# Designing a nanobody against D-aminoacyl-tRNA deacylase

How does a binder grip a surface where small hydrophobic side chains lie among charged and polar groups that water already satisfies? The helices and adjoining loop at this site on Yarrowia lipolytica D-aminoacyl-tRNA deacylase pose that problem.

Target sequence: MRAVIQRAKSGSVTVDSKIVSQISHGLVVLIGVGHEDTAEDVEKVANKIIKTKLWPSVDGAQQWKQSVLDVGGEVLCVSQFTLFAKVKKGQKPDFHNAAKGPQAKELYDQVLAKIQAALPEGRTVKDGVFGAMMDVALVNDGPVTIQYDTKNDK

Starting nanobody: EVQLVESGGGLVQPGGSLTLSCAASGFTISSYIMAWYRQAPGKKRELVAFIMPSGSTLYMDSVKGRFTISRDNAKNSVYLQMNSLRAEDTAVYYCAALQIGSSGPSWGQGTLVTVSS

In silico complex, binder last:
Amino acid sequence: MRAVIQRAKSGSVTVDSKIVSQISHGLVVLIGVGHEDTAEDVEKVANKIIKTKLWPSVDGAQQWKQSVLDVGGEVLCVSQFTLFAKVKKGQKPDFHNAAKGPQAKELYDQVLAKIQAALPEGRTVKDGVFGAMMDVALVNDGPVTIQYDTKNDK
Amino acid sequence: EVQLVESGGGLVQPGGSLTLSCAASGFTISSYIMAWYRQAPGKKRELVAFIMPSGSTLYMDSVKGRFTISRDNAKNSVYLQMNSLRAEDTAVYYCAALQIGSSGPSWGQGTLVTVSS
Repeated sequence: MRAVIQRAKSGSVTVDSKIVSQISHGLVVLIGVGHEDTAEDVEKVANKIIKTKLWPSVDGAQQWKQSVLDVGGEVLCVSQFTLFAKVKKGQKPDFHNAAKGPQAKELYDQVLAKIQAALPEGRTVKDGVFGAMMDVALVNDGPVTIQYDTKNDK
Repeated sequence: EVQLVESGGGLVQPGGSLTLSCAASGFTISSYIMAWYRQAPGKKRELVAFIMPSGSTLYMDSVKGRFTISRDNAKNSVYLQMNSLRAEDTAVYYCAALQIGSSGPSWGQGTLVTVSS
């Protein structure tokens, strides 16, 4: 399972010229489900999103000391099968390692359920529309962009 | 009216077992992610387990191998089988129903589980 984790000052998803979800500050996360992914990969990605320390300490003196939970940030997730793209020179991208729609939807929703479970009462994980054409807007804060692959990409 | 009603809590000795039940009314659970949460005294509410509409499950590490979540869509009910109970499992247990991207979980009122000798 692959994720692109982006520290954000703001984020939103628009479908058919209508904002369907938005966050203030926190993380905008693109999640790609592979055809070999299991519940183990769900656990790994959800934990990485919640626990990775991408903000400075409370006093600002040390970098990489606070998670999204520690700073009271929000989480906007978007399904992104194109994270499995293999790009050949002068050719169309190849996505054969991405999971099929129903399998991808199932595991993607499990990641969001795991994130939701970690959020404080009164906050919800935000989502796009699975399988829709979406405009994803964000103001990257830093910038800070992290790539994660549960299958180990050395 | 959407309701979730937990039952089956009580006092049990360490190493004992309990089965919690959650009956849903006012909606059908078949398309929902169903979950059990717990809240120990002085602690925040935490996820214990969830079960997808497909039947796929996920557990917190401390309960893996001891607890089993299940659903019966025909009875509109969710269950938590708790085995090898420990003092640390003492909490109020809550049933929850959620759809991702909505306004958040619907909650039951909870059932108390006390594990003590």

All structures and binding outcomes here are computed, not measured. Numbering runs sequentially along each chain rather than following an antibody scheme. Each variant alters the best design so far, and its changes are kept only if predicted binding strengthens.

## P53K + L98I

What follows from lysine in CDR2 and isoleucine in CDR3?

Predicted binding is weaker. Position 53 makes no steady contact either way. I98 packs against target Q116, which leucine only grazes, but binder I33, Y37 and F50 lose packing along the target helix, which may outweigh the gains.

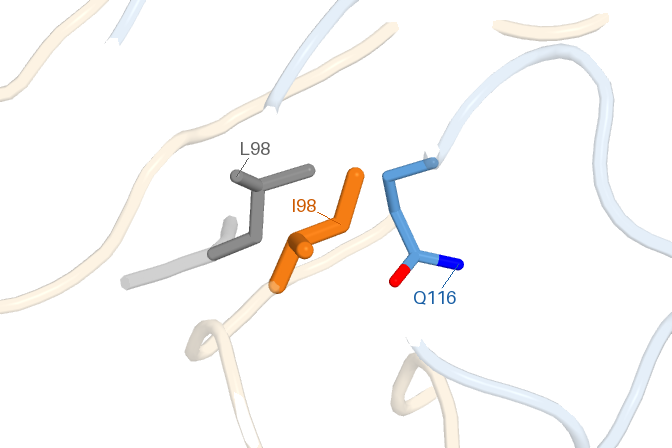
L98I beside target Q116, with the old side chain gray, the new one orange and the target blue. These views use one predicted model apiece and draw its polar contacts as dashes; the discussion ignores those that don't recur across predictions.

## M52L + S56H + G101E

How do leucine and histidine in CDR2 fare alongside glutamate in CDR3?

Predicted binding is much weaker, and no reliable pose emerges. Replacing M52 may sacrifice its packing against target E106, D109 and Q110, while E101 could repel target D127.

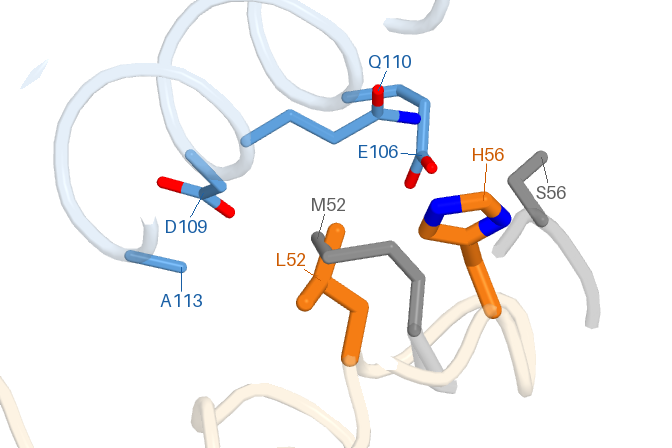
M52L + S56H with target E106, D109, Q110 and A113.

## I100Y + S103Y

What do two tyrosines in CDR3 do?

They weaken predicted binding sharply, leaving the pose uncertain. Binder I100 rests against target L112, V125 and D127, while S103 skims target T124. Bulky rings may not fit there.

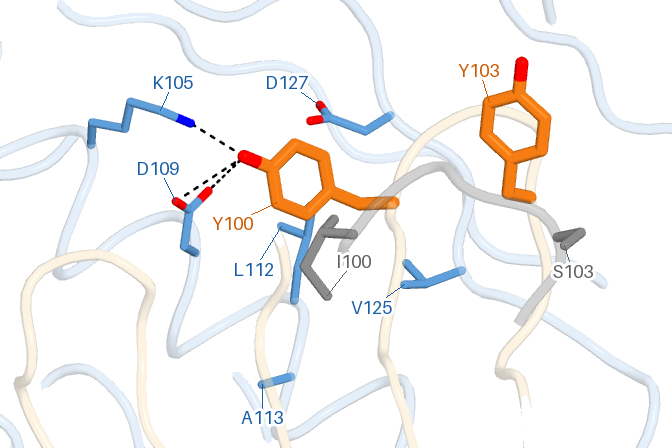
I100Y + S103Y with target L112, A113, V125 and D127.

## G101H + S102V + P105R

What happens when CDR3 takes histidine, valine and arginine?

Predicted binding is stronger, and all three changes are kept. The old residues hardly reach the target. H101 now lies along target V125 to D127, hydrogen-bonding at both ends, and the V102 backbone bonds to target Q116. R105 bonds to the backbone of target Q116, A117 and L119, plausibly satisfying exposed carbonyls at the helix end.

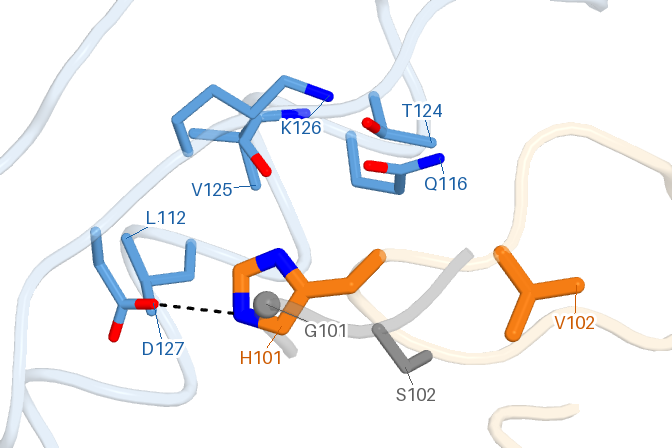
G101H + S102V with target Q116 and T124 to D127.

## I33V + Q99R

How does a smaller CDR1 residue combine with another CDR3 arginine?

Predicted binding is about the same. Valine gives up most of I33's contact with target A113, while the R99 backbone gains a hydrogen bond to target Q116. These effects may cancel.

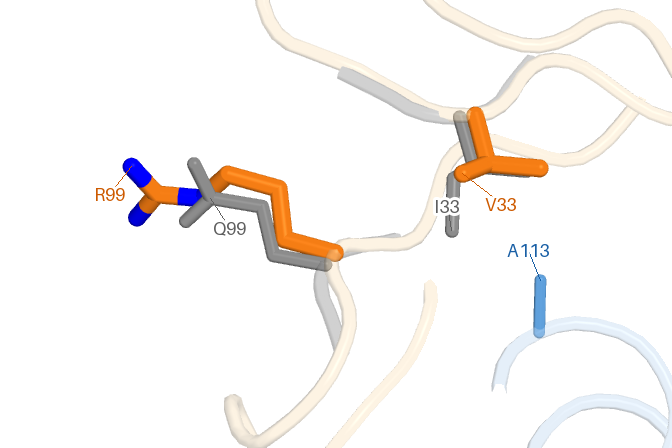
I33V + Q99R with target A113.

## T28S + T57P + R105K

What comes of two conservative changes and a CDR2 proline?

They leave predicted binding essentially level. Positions 28 and 57 have little or no contact throughout. K105 keeps arginine's bond to the target L119 backbone and forms a salt bridge with target E121, perhaps offsetting lost bonds to target Q116 and A117.

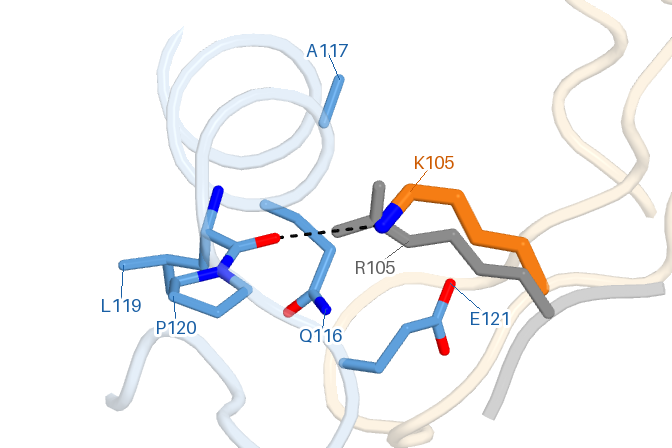
R105K with target Q116, A117, L119 and E121.

## H101K + S103P + R105P

How does CDR3 respond to a lysine and two prolines?

Predicted binding hardly moves. K101 trades histidine's broad loop contact for a salt bridge with target D127, and P103 packs against target T124. P105 loses arginine's hydrogen bonds, but new contacts from binder G104 and W107 to the target loop may compensate.

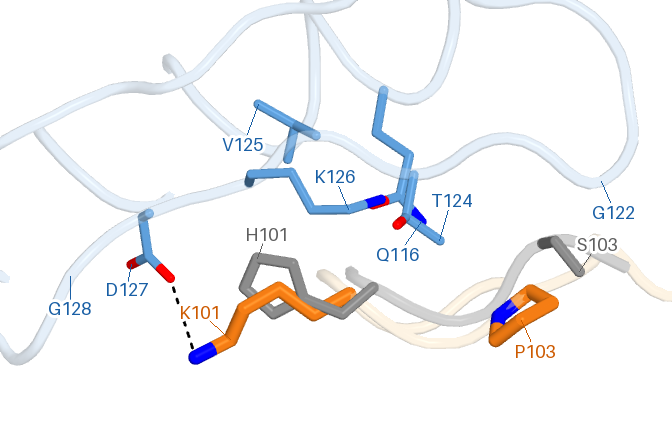
H101K + S103P with target Q116, G122, T124 and D127.

## T57P + S103P

What if these two prolines are tried together?

The pair gives stronger predicted binding and is carried forward. P57 remains at the fringe, while P103 exchanges serine's backbone bond to target G122 for packing against target T124. Binder W107 also settles against target E121. Proline may steady the loops, though each change has appeared in a neutral variant and neither earns sole credit.

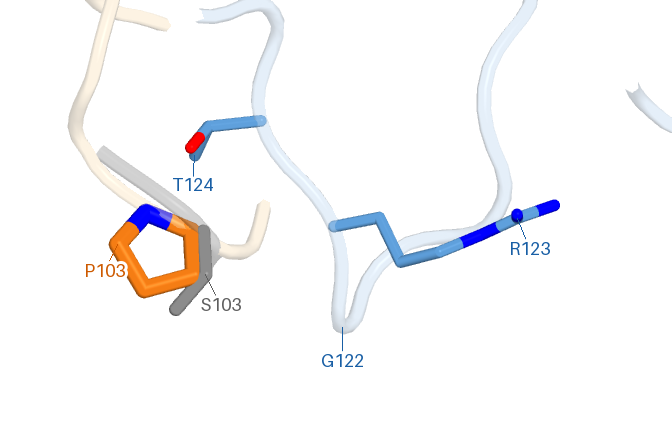
S103P with target G122, R123 and T124.

## M52L + H101E + R105P

What results from leucine in CDR2 with glutamate and proline in CDR3?

Predicted binding becomes far weaker, and the pose shifts. L52 keeps target D109 but loses Q110 and A113, while positions 101 and 105 lose their hydrogen bonds. Since P105 is tolerated in an earlier variant, suspicion falls on the branched leucine or on repulsion between E101 and target D127.

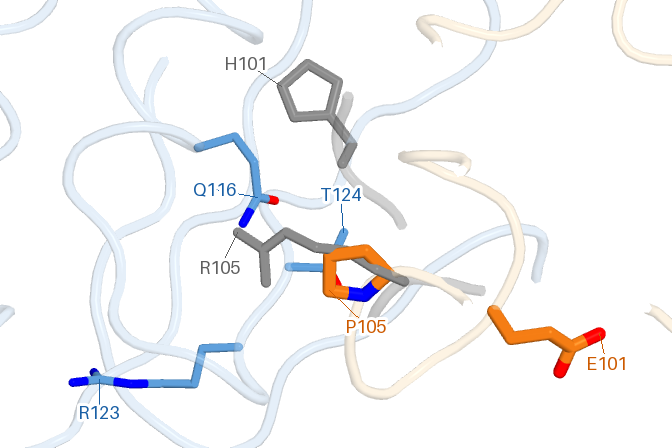
H101E + R105P with target Q116, R123 and T124, the old binder overlaid on the new pose.

## F50Q + S54Y + I100Y

What is the effect of removing one aromatic ring and adding two elsewhere?

Much weaker predicted binding results, with no dependable pose. The variant replaces both F50, which covers target A113 and K114, and I100, which meets target D109, L112 and A113. I100Y again accompanies an uncertain pose, suggesting a poor fit without proving it.

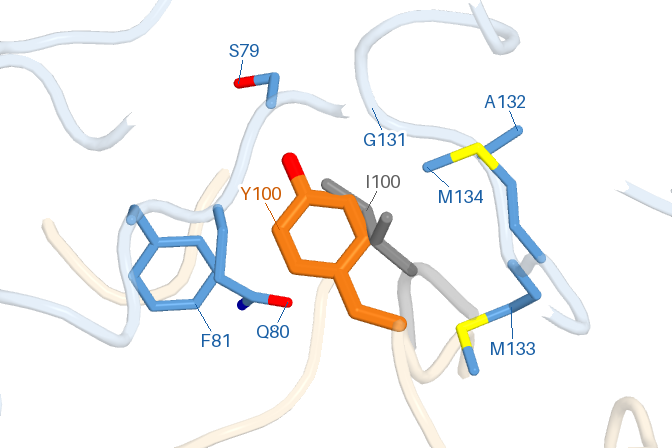
I100Y with target S79 to F81 and G131 to M134, the old binder overlaid on the new pose.

## L98F + Q99R

How do phenylalanine and arginine fare at the start of CDR3?

Predicted binding strengthens, and both join the best design so far. F98 packs against target A117, which leucine only brushes; alanine's small side chain plausibly leaves room for a ring. Position 99 keeps its backbone bond to target Q116, and binder K64 gains a salt bridge with target E40. The two changes' contributions are not separated.

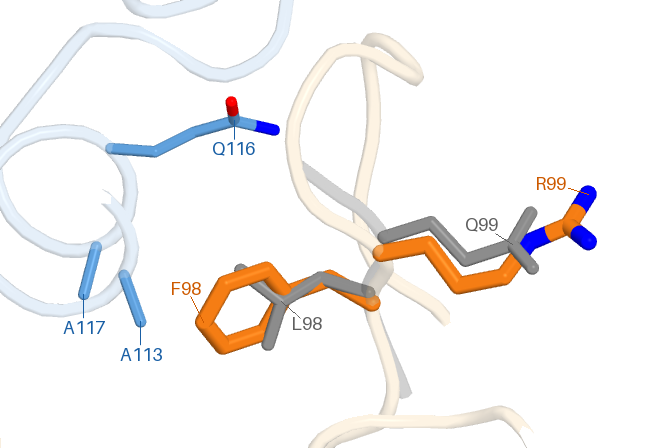
L98F + Q99R with target A113, Q116 and A117.

## Y59W + P103F

What do larger rings at positions 59 and 103 bring?

They bring weaker predicted binding. W59, like tyrosine, scarcely reaches target E43. F103 adds target R123 to proline's contacts, while binder M52 loses target A113. The contacts offer no clear explanation, though lost proline rigidity might matter.

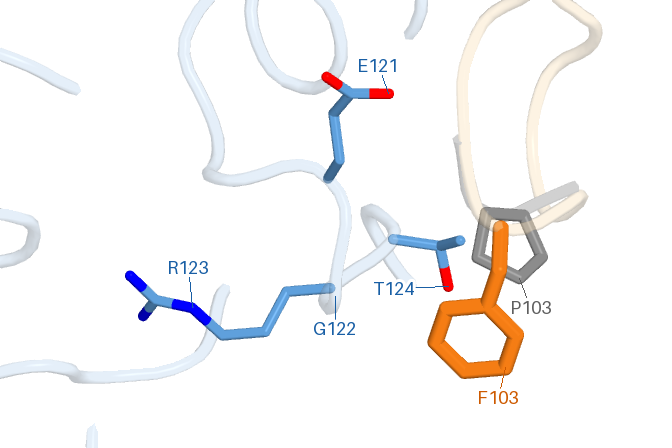
P103F with target E121 to T124.

## P57A + R99L + H101K

How does alanine in CDR2 combine with leucine and lysine in CDR3?

Little changes in predicted binding. A57 loses the backbone bond to target Q110, but binder S56 bonds there instead. L99 preserves the backbone bond to target Q116, and K101 again swaps broad loop contact for a salt bridge with target D127.

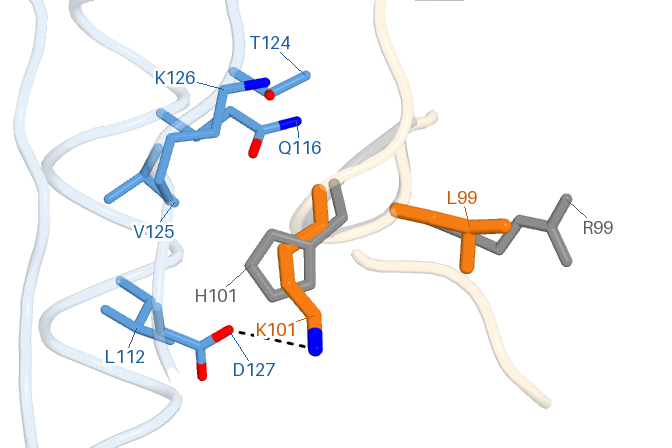
R99L + H101K with target L112, Q116 and T124 to D127.

## H101G + V102S + R105P

What happens when these positions return to their starting residues?

Predicted binding holds roughly steady. The side-chain contacts of H101 and R105 vanish, yet the backbones at 101 and 102 still bond to target Q116. Changes adopted in the meantime may now hold CDR3 in place.

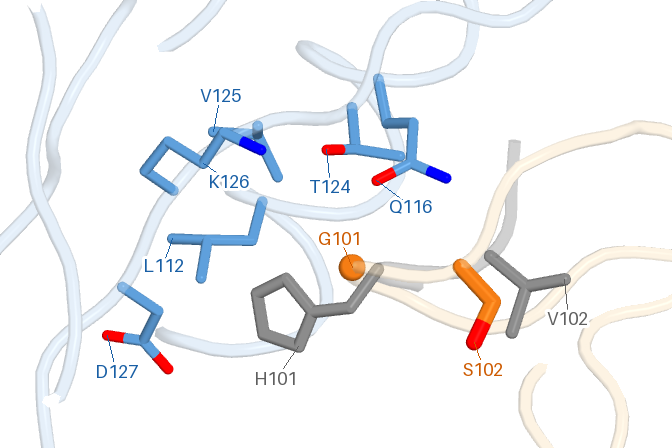
H101G + V102S with target L112, Q116 and T124 to D127.

## F50Y + I100M

What follows from an added hydroxyl at 50 and an unbranched chain at 100?

This variant has weaker predicted binding. Y50 keeps its packing and bonds to the target Q110 backbone, but binder S54 and P57 lose their bonds to target E106 and Q110. M100 contacts target Q116 instead of D109. A disturbed CDR2 or methionine's flexibility could be responsible.

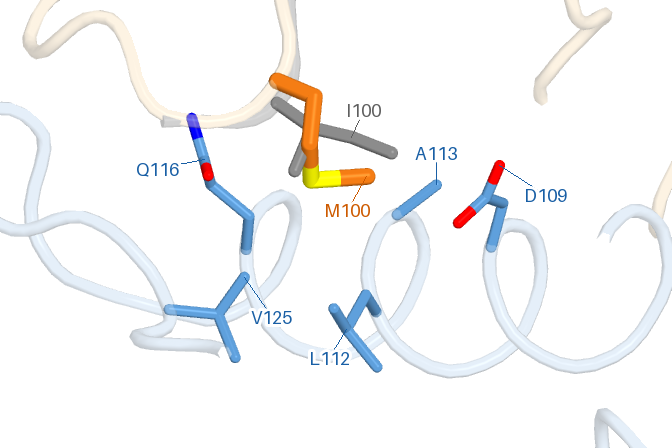
I100M with target D109, L112, A113, Q116 and V125.

## M52F + L58I + H101S

How do two hydrophobic swaps in CDR2 fare with serine at 101?

Predicted binding is far weaker. F52 keeps methionine's partners, but I58 loses target V42, and binder Y37, S56 and P57 lose hydrogen bonds to the helix. S101 gives up packing on target V125 to D127. Because glycine is tolerated at 101, the altered CDR2 shapes seem the likelier cause.

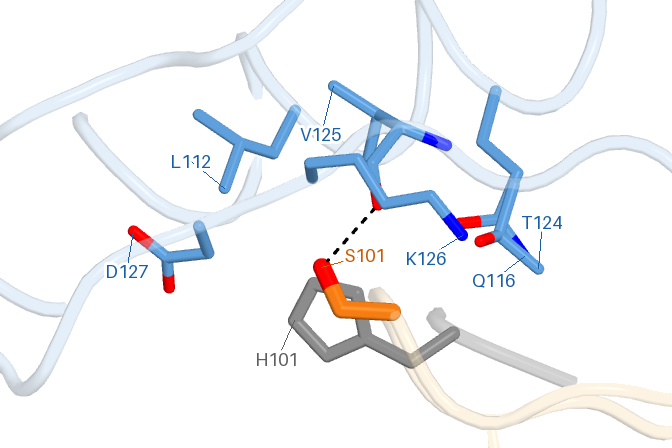
H101S with target L112, Q116 and T124 to D127.

## The resulting design

The best design overall carries T57P + L98F + Q99R + G101H + S102V + S103P + P105R. Its predicted binding is far stronger than the starting nanobody's, and its interface is modelled with confidence.

Final sequence: EVQLVESGGGLVQPGGSLTLSCAASGFTISSYIMAWYRQAPGKKRELVAFIMPSGSPLYMDSVKGRFTISRDNAKNSVYLQMNSLRAEDTAVYYCAAFRIHVPGRSWGQGTLVTVSS

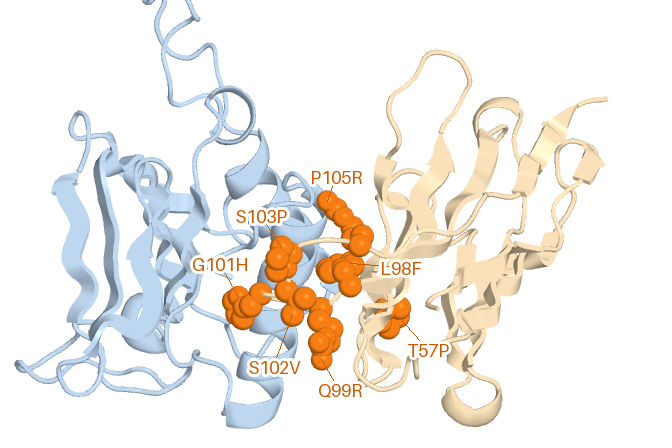
The final complex, with the target pale blue, the binder pale orange and changed side chains as orange spheres.

## What this target wants

The predictions favor hydrophobic cover for the target helix around A113 and A117, supplied by binder I33, F50, M52, F98 and I100, with L58 against target V42. Shape appears to matter: the favored set has phenylalanine at 50 and 98, flexible methionine at 52 and branched isoleucine at 100. Around it, binder S54 and S56 hydrogen-bond to target E106, and K64 pairs with target E40.

They also favor a CDR3 backbone that bonds to target Q116, with proline at 103 against the target loop. Histidine or lysine at 101 suits target D127, and arginine or lysine at 105 suits the helix end near target E121, although both side chains appear dispensable in the final design.

The predictions argue against glutamate at 101, aromatic rings at 100 or 103, and even modest swaps at 50, 52, 58 or 100. Each warning is an inference from changes made in combination.